# Side-chain replacements in a nanobody against an ArsR family transcriptional regulator

The target was an ArsR family transcriptional regulator from Gammaproteobacteria.

Target sequence: MDKYNIFAQDQRMLLLHFLAENNNSANDEVLQDCLRLYGHRISRDVVRTQLNWLAEQGLVNVSDFGHLRIGKLTARGFDVSQNQATVEGVKKNPFIDGFR

Starting nanobody, numbered sequentially along the chain: EVQLLESGGGLVQPGGSLRLSCAASGFISDRDLMSWVRQAPGKGPEWVSGILVRVNFAYYARSVKGRFTISRDNSKNTLYLQMNSLRAEDTAVYYCARTDIENFDPYGGVNFDYRGQGTLVTVSS

Predicted complex (target, then binder):
């Protein structure tokens, strides 16, 4: 966990960002493709690990639909995605214009 | 095979706007990244912007973010680039391009299939 913390912090920030941009919900296949667009080539297992970590922080709700894992942003998760709250282990979102 | 045809280029003053279009024929997969790539005189190709077909998520090169907007018309397989606040350094031939998202690397150079002659944008004071 600690030796991958910088990459994980970035991946967690991006997952929250993508969820917020996709009406607060997306499956893990979609999220994996979005991460690739942003330069992160990681497996679906790693995507699921980060989603589960975010769920443990109360930032997303995780459910399954067939072979897909669905992440849904909570109200607090949305606030973190917009830099209006801070959670240790989640990088500040550089794609959000504005203060705080 | 996919064919891509760019249009909408022209001469514009700094600060002006243009809208580029790319007509796509053939099959576009939801795993495709549709992109605009530009090549300025004497320079190599530069990836400008892309949109992931599956979710319509867009990503932009730093040099154009906030000024350019990529979009798609899903019903016509048409890709657009709205270019605002144009600068002299935006002068280039602009190409529409397609790749599978699994092969895309924003840091690994520009290796896209071009299917047309491109469309020339000239920004001149």

All structures and effects on binding described here were computed, not measured.

1. The first variant gave the binder leucine in place of Ile101, phenylalanine in place of Pro106 and aspartate in place of Tyr107, all in CDR3. All told, it was predicted to bind far more weakly than the starting design. Ile101 had rested against target Asp33, Arg36 and Leu37, while Pro106 lay on target Gly39 and Tyr107 grazed it. The variant could not be placed reliably on the target, and the loss could not be assigned to any one replacement.

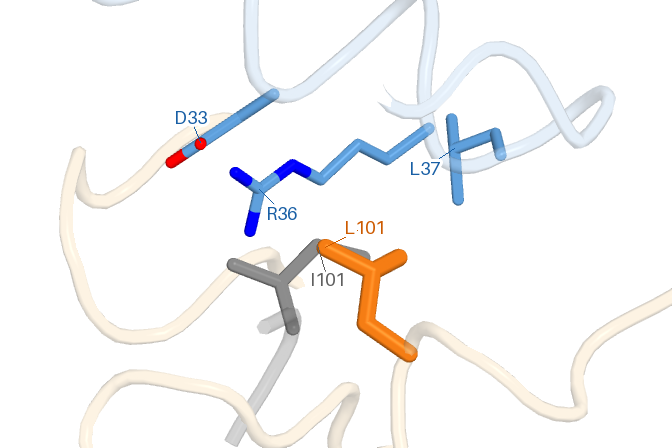
Leucine in place of binder Ile101 beside target Asp33, Arg36 and Leu37, with the old side chain gray, the new one orange and target residues blue. In every panel, a dashed line is a polar contact in that particular model; the text counts only contacts that most of the models share.

2. Methionine in place of Phe57 in CDR2, with valine in place of Pro106, made the binder much less potent in the prediction. The Phe57 ring had lain against target Phe18, Glu21 and Cys34. A flexible methionine may cover that patch less well, but no dependable pose emerged, and removing the proline could also have loosened CDR3.

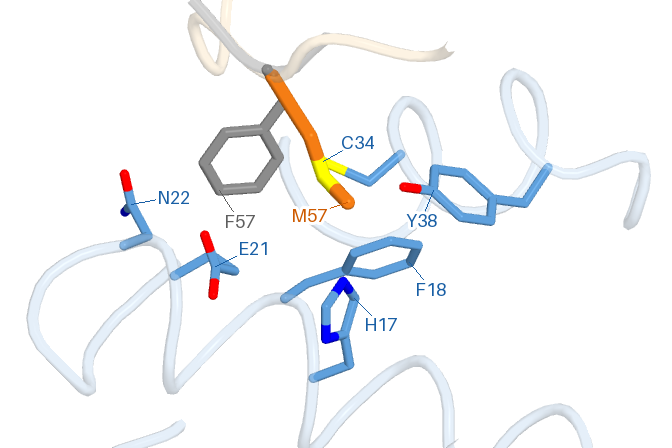
Methionine in place of binder Phe57, overlaid on the earlier design's pose, near target Phe18, Glu21, Asn22 and Cys34.

3. In this variant, isoleucine in place of Leu33 (CDR1), phenylalanine in place of Tyr59 (CDR2) and aspartate in place of Glu102 (CDR3) left the modelled binder less sticky toward the target. Binder Leu33 had touched target Leu37, Tyr59 had met target Leu37 and Tyr38, and Glu102 had made a backbone hydrogen bond with target Arg41. Each replacement was chemically conservative, but the new complex was too uncertain to show which mattered.

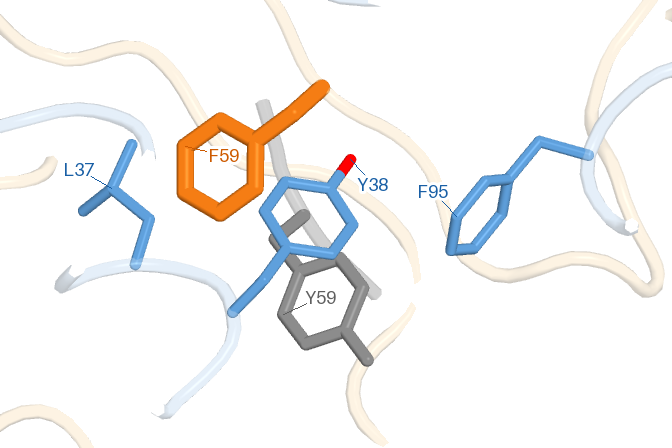
Phenylalanine in place of binder Tyr59, with target Leu37, Tyr38 and Phe95.

4. Phenylalanine in place of Tyr59 was next paired with lysine in place of Pro106. Overall, this variant was predicted to bind more weakly, so the starting design remained the running best. It lacked the hydroxyl of the ring beside target Leu37 and Tyr38, and had a flexible, charged chain where proline had met target Gly39. With no trustworthy pose, either replacement could have been responsible.

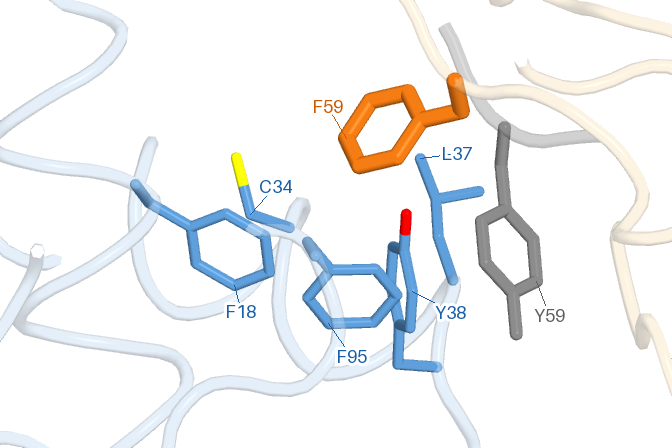
Phenylalanine in place of binder Tyr59, among target Phe18, Cys34, Leu37, Tyr38 and Phe95.

5. Histidine in place of Tyr59, with aspartate in place of Tyr107, was predicted to make the binder more potent than the running best, and both were carried forward. The smaller, polar histidine ring still lay against target Leu37 and Tyr38. Asp107 made no lasting contact where tyrosine had brushed target Gly39. Elsewhere, binder Leu52 reached target Leu37, while binder Arg54 lost its salt bridge to target Asp33. CDR2 may have settled differently on the target helix, though neither replacement could be credited alone.

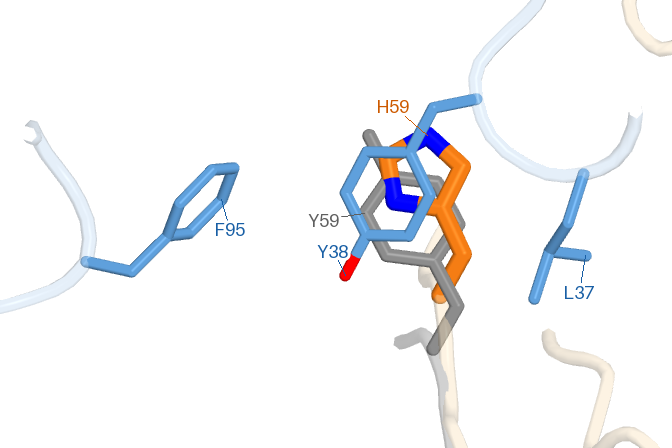
Histidine in place of binder Tyr59, beside target Leu37, Tyr38 and Phe95.

6. Here valine in place of Leu33, tyrosine in place of Phe104 and aspartate in place of Gly108 rendered the modelled binder stickier, making this the running best. Val33 kept the contact with target Leu37. In CDR3, Tyr104 leaned on target Leu37 and made a backbone hydrogen bond with target Arg41, as phenylalanine had, and position 108 had no stable contact before or after. Binder Arg54 regained its salt bridge and packed against target Asp33, whereas binder Arg31 stopped packing there and Ile101 lost target Leu37. These mixed shifts did not clearly explain the gain.

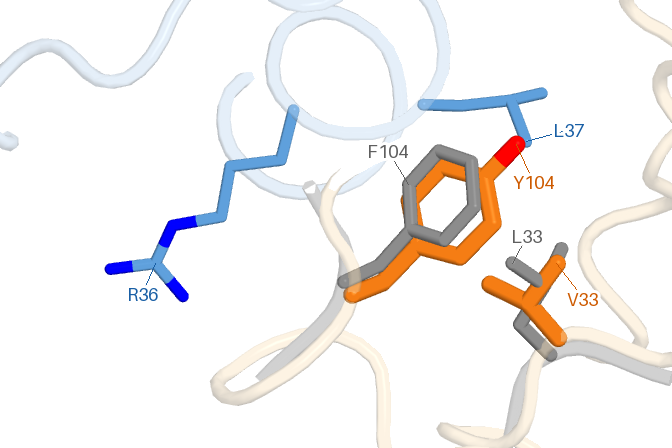
Tyrosine in place of binder Phe104 and valine in place of binder Leu33, with target Arg36 and Leu37.

7. The variant with phenylalanine back in place of Tyr104 was, all told, predicted to bind more strongly, and it became the running best. Position 104 kept its contacts with target Leu37 and Arg41, and binder Ile101 returned to target Leu37. Only a hydroxyl had been removed, which suggested that a plain hydrophobic ring suited this spot better. It also implied that the previous gain had come from Val33, Asp108 or both.

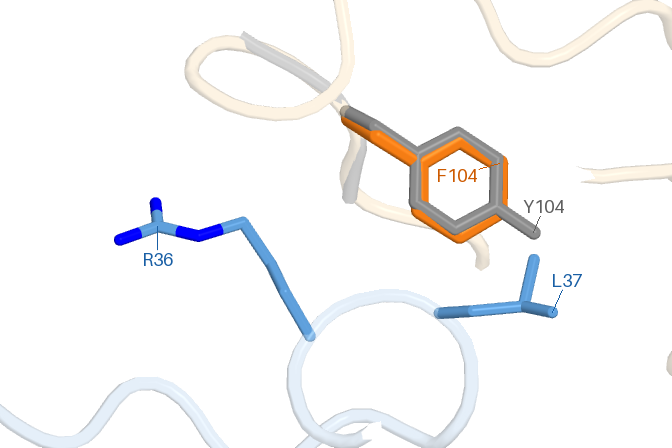
Phenylalanine in place of binder Tyr104, with target Arg36 and Leu37.

8. Phenylalanine in place of Ser29 (CDR1) and alanine in place of Val55 (CDR2) were expected to leave the binder far less potent than the running best. Ser29 had had no regular partner on the target, whereas Val55 had sat against target Cys34. Alanine may have been too short to fill that space, or the bulky new ring may have disturbed CDR1. There was no reliable pose to distinguish these possibilities.

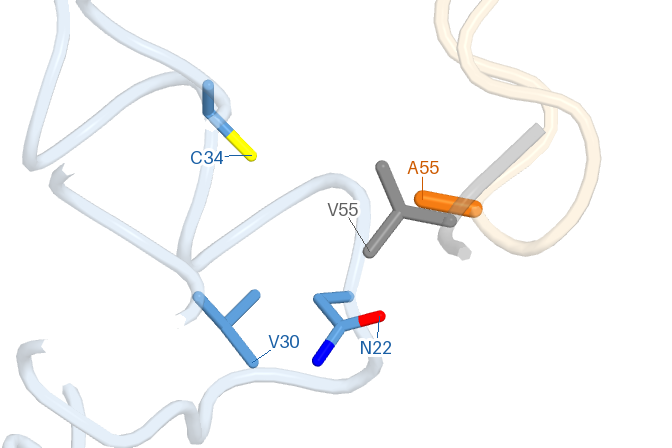
Alanine in place of binder Val55, overlaid on the earlier design's pose, near target Asn22, Val30 and Cys34.

9. In this prediction, glycine in place of Ile101 and glutamine in place of Phe104 made the binder far less sticky. Both original side chains had pressed on target Leu37, and Ile101 had also met target Asp33 and Arg36. Glycine removes a side chain and frees the backbone, while glutamine offers a polar amide instead of a ring. Together they probably stripped CDR3 of its hydrophobic face, although the variant's position on the target was unresolved.

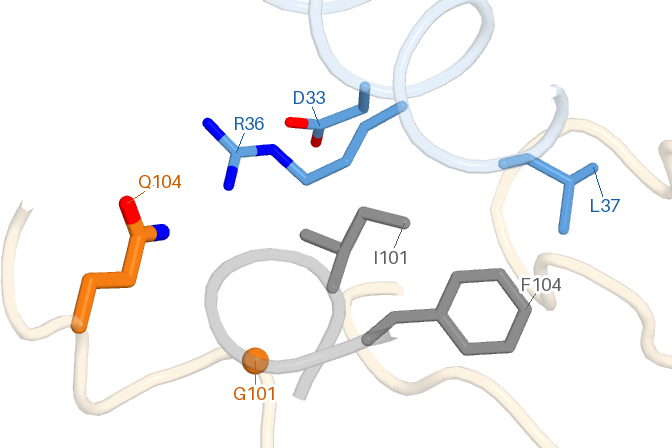
Glutamine in place of binder Phe104 and glycine in place of binder Ile101, overlaid on the earlier design's pose, with target Asp33, Arg36 and Leu37.

10. With leucine in place of Arg54 in CDR2, the variant was on the whole predicted to bind more weakly. Arginine had lain along target Val30 and Asp33 and formed a salt bridge with the latter. Leucine kept only the Val30 contact, and binder Val55 slipped off target Cys34. A hydrophobic side chain could apparently stand in for the arginine's stalk but not for its charged tip.

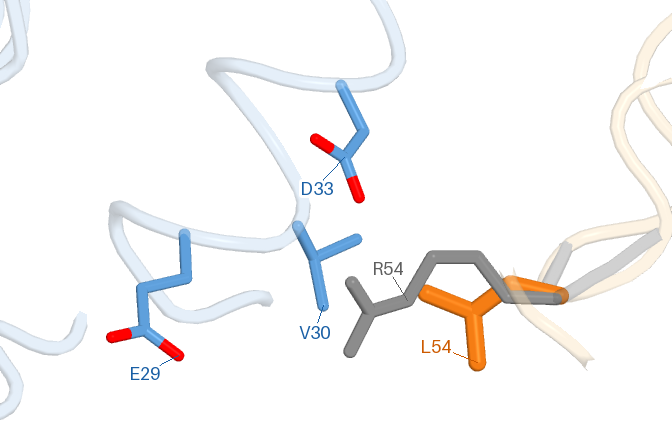
Leucine in place of binder Arg54, with target Glu29, Val30 and Asp33.

11. Asparagine in place of Val55 was computed to render the binder much less potent than the running best. Where valine had fitted against target Cys34, asparagine only skimmed target Asn22, Val30 and Cys34, and binder Leu52 lost target Leu37. The two side chains are similar in size, so polarity and shape were the likely problems: an amide is costly to take out of water unless it gains hydrogen bonds in return.

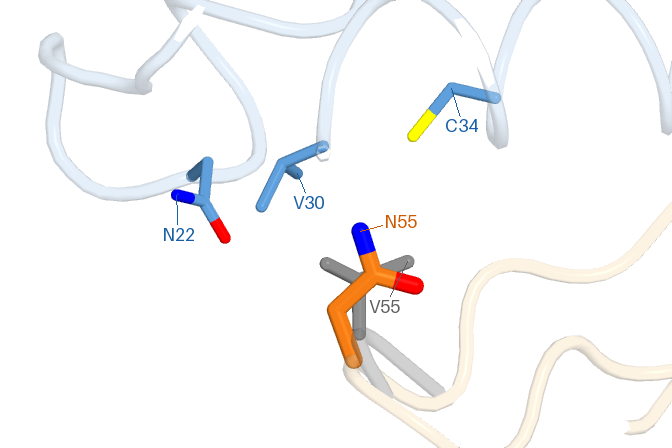
Asparagine in place of binder Val55, with target Asn22, Val30 and Cys34.

12. As modelled, tyrosine in place of Leu52 in CDR2 made the binder less sticky. Leucine had spanned target Asp33, Cys34 and Leu37. Tyrosine added a hydrogen bond to Asp33 but gave up Cys34, while binder Arg54 stopped packing against target Asp33 and Val55 left target Cys34. The larger ring may have crowded its neighbours, costing more than the hydrogen bond repaid.

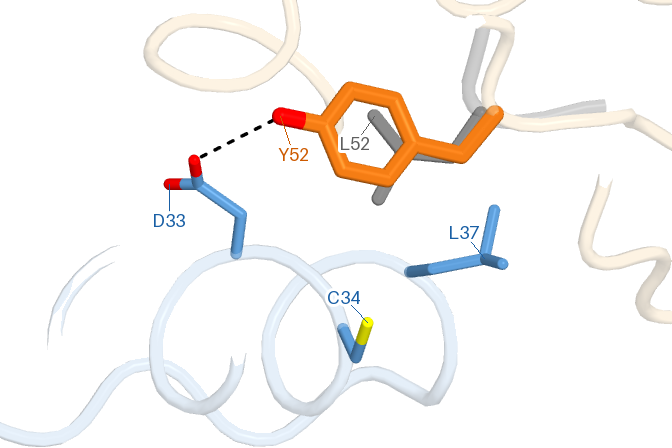
Tyrosine in place of binder Leu52, with target Asp33, Cys34 and Leu37.

13. Taken together, tyrosine in place of Arg54 and tyrosine in place of His59 gave a variant predicted to bind far more weakly. Tyr54 still lay on target Val30 and Asp33, but offered Asp33 a neutral hydrogen bond instead of a salt bridge. Tyr59 touched target Leu37 and Tyr38 just as histidine had. The missing charge was a plausible cause, though the larger ring at position 59 may have contributed.

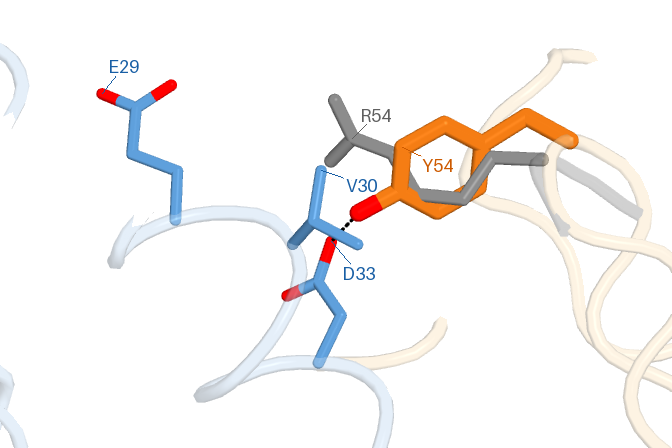
Tyrosine in place of binder Arg54, with target Glu29, Val30 and Asp33.

14. Methionine in place of Phe104 lowered the binder's predicted potency relative to the running best. It preserved the contact with target Leu37 and the backbone hydrogen bond with target Arg41. Binder Arg31 gained packing against target Asp33, but Leu52 lost target Leu37 and Val55 lost target Cys34. The rigid ring may have seated the whole interface better than a flexible chain could.

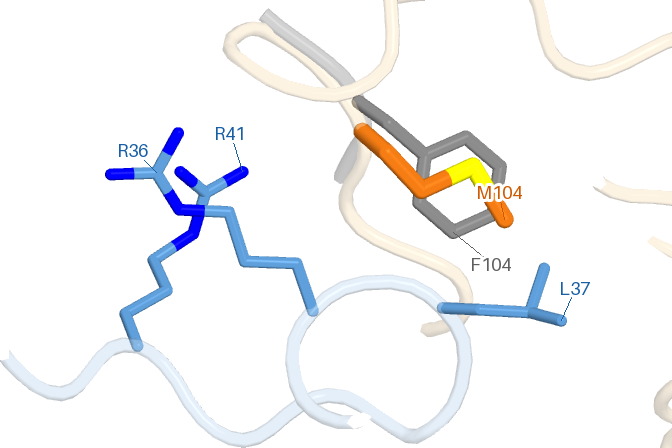
Methionine in place of binder Phe104, with target Arg36, Leu37 and Arg41.

15. In this variant, lysine in place of Leu52 left the modelled binder much less sticky. Leucine had contacted the acidic Asp33 of the target, but also the nonpolar Cys34 and Leu37. Burying a charge against those residues probably outweighed any attraction to the aspartate, although no credible pose was available to check this.

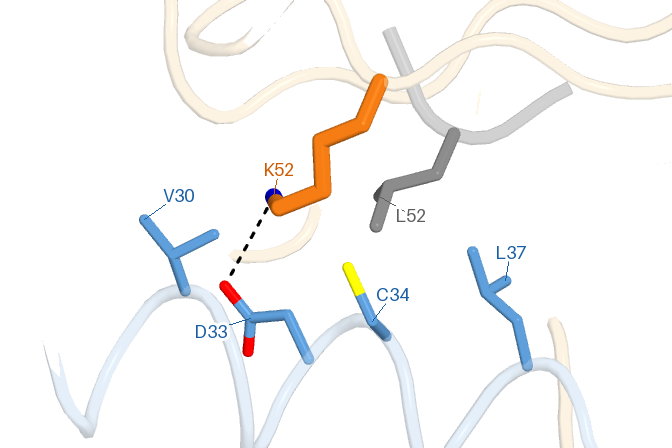
Lysine in place of binder Leu52, with target Val30, Asp33, Cys34 and Leu37.

16. All told, the variant with asparagine in place of Arg54 and isoleucine in place of Glu102 was predicted to bind far more weakly. The short, neutral Asn54 hardly reached target Val30 and Asp33, and the salt bridge was gone. Ile102 kept the backbone hydrogen bond that Glu102 made with target Arg36 in the running best. The contacts pointed toward position 54, but a cost at 102 could not be excluded.

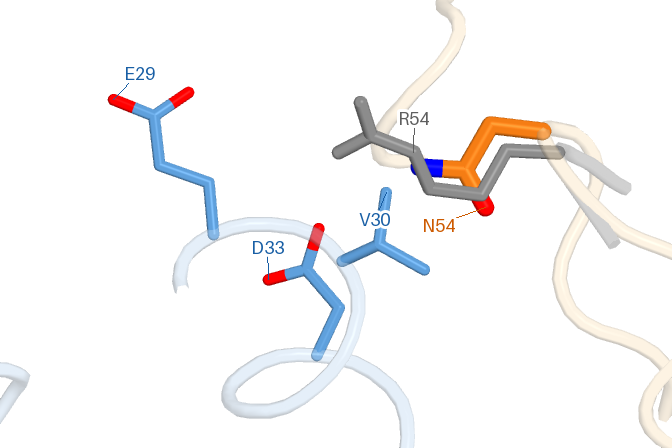
Asparagine in place of binder Arg54, with target Glu29, Val30 and Asp33.

17. Isoleucine in place of Arg31 in CDR1 was expected to make the binder less potent than the running best. Arginine had formed its own salt bridge with target Asp33, whereas isoleucine found no consistent contact, and binder Val55 lost target Cys34. The aspartate seemed to favor a positive partner from CDR1 as well as from CDR2.

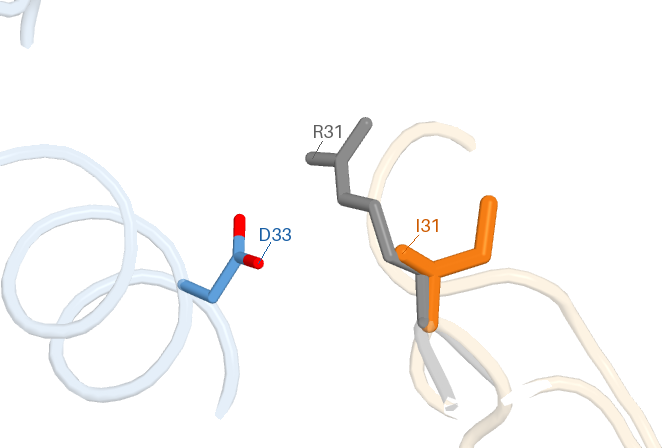
Isoleucine in place of binder Arg31, with target Asp33.

18. Here valine in place of His59 and valine in place of Phe104 rendered the binder far less sticky in the prediction. Both rings had rested on target Leu37, and His59 had also met target Tyr38. Short, branched valines probably could not cover the same surface, but the pose was uncertain and the two effects could not be separated.

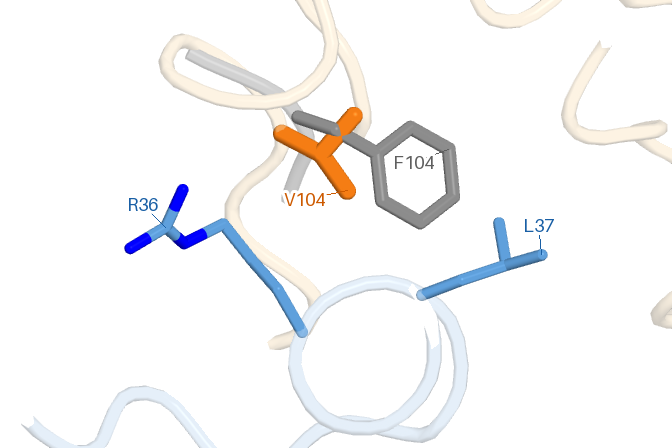
Valine in place of binder Phe104, with target Arg36 and Leu37.

19. With leucine in place of Arg31, the variant was predicted to bind more weakly overall. Leucine only brushed target Asp33 and could not replace the salt bridge. Binder Val55 also lost target Cys34, and Ile101 lost target Leu37. The agreement with isoleucine suggested that the missing charge and reach mattered more than the shape of the hydrophobic substitute.

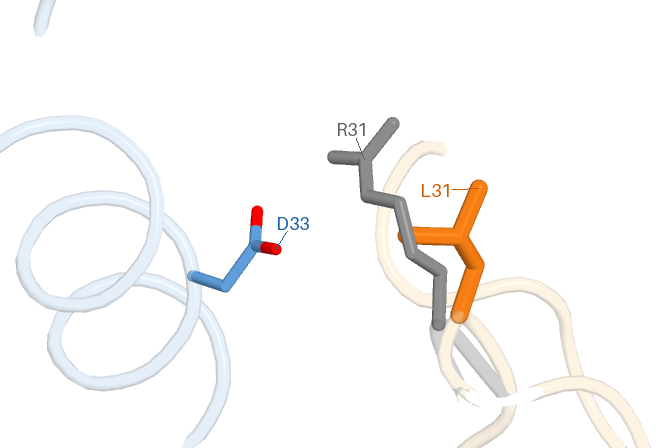
Leucine in place of binder Arg31, with target Asp33.

The best design overall was variant 7, which had a confidently modelled interface and was predicted to bind far more strongly than the start. It carried valine in place of Leu33, histidine in place of Tyr59, and aspartate in place of both Tyr107 and Gly108.

Final sequence: EVQLLESGGGLVQPGGSLRLSCAASGFISDRDVMSWVRQAPGKGPEWVSGILVRVNFAHYARSVKGRFTISRDNSKNTLYLQMNSLRAEDTAVYYCARTDIENFDPDDGVNFDYRGQGTLVTVSS

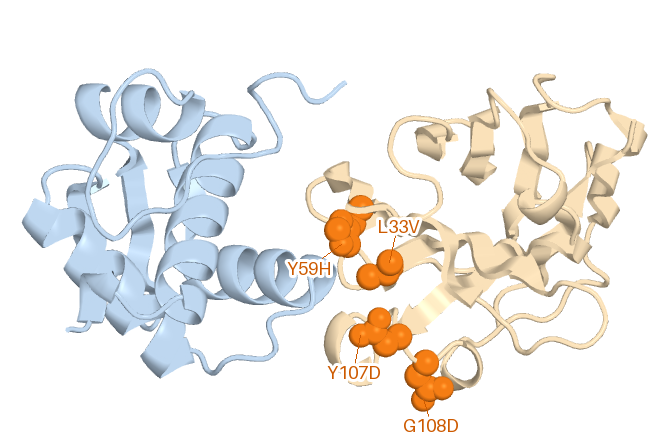
The whole final complex, with the target pale blue, the binder pale orange and the side chains that differ from the start as orange spheres.

For this target, the predictions favored a binder that covered the helical surface around Cys34 and Leu37 with well-fitted nonpolar side chains and met Asp33 with positive charge. Binder Arg31 and Arg54 supplied that charge. Single replacements supported leucine at binder position 52, a compact nonpolar valine at 55 and a plain phenyl ring at 104. Binder Val33, His59 and Ile101 completed the cover of target Leu37, and Phe57 lay against target Phe18, Glu21, Asn22 and Cys34. These four positions were varied only in combinations, as were 107 and 108, whose aspartates made no lasting contact. Backbone hydrogen bonds joined binder Ala58, Glu102 and Phe104 to target Tyr38, Arg36 and Arg41 respectively, and the binder's framework Lys65 rested on target Phe95.

In the binder, the predictions argued against neutral replacements for either arginine, a bulky or charged residue at 52, a polar one at 55, and a hydroxyl-bearing ring or flexible chain at 104.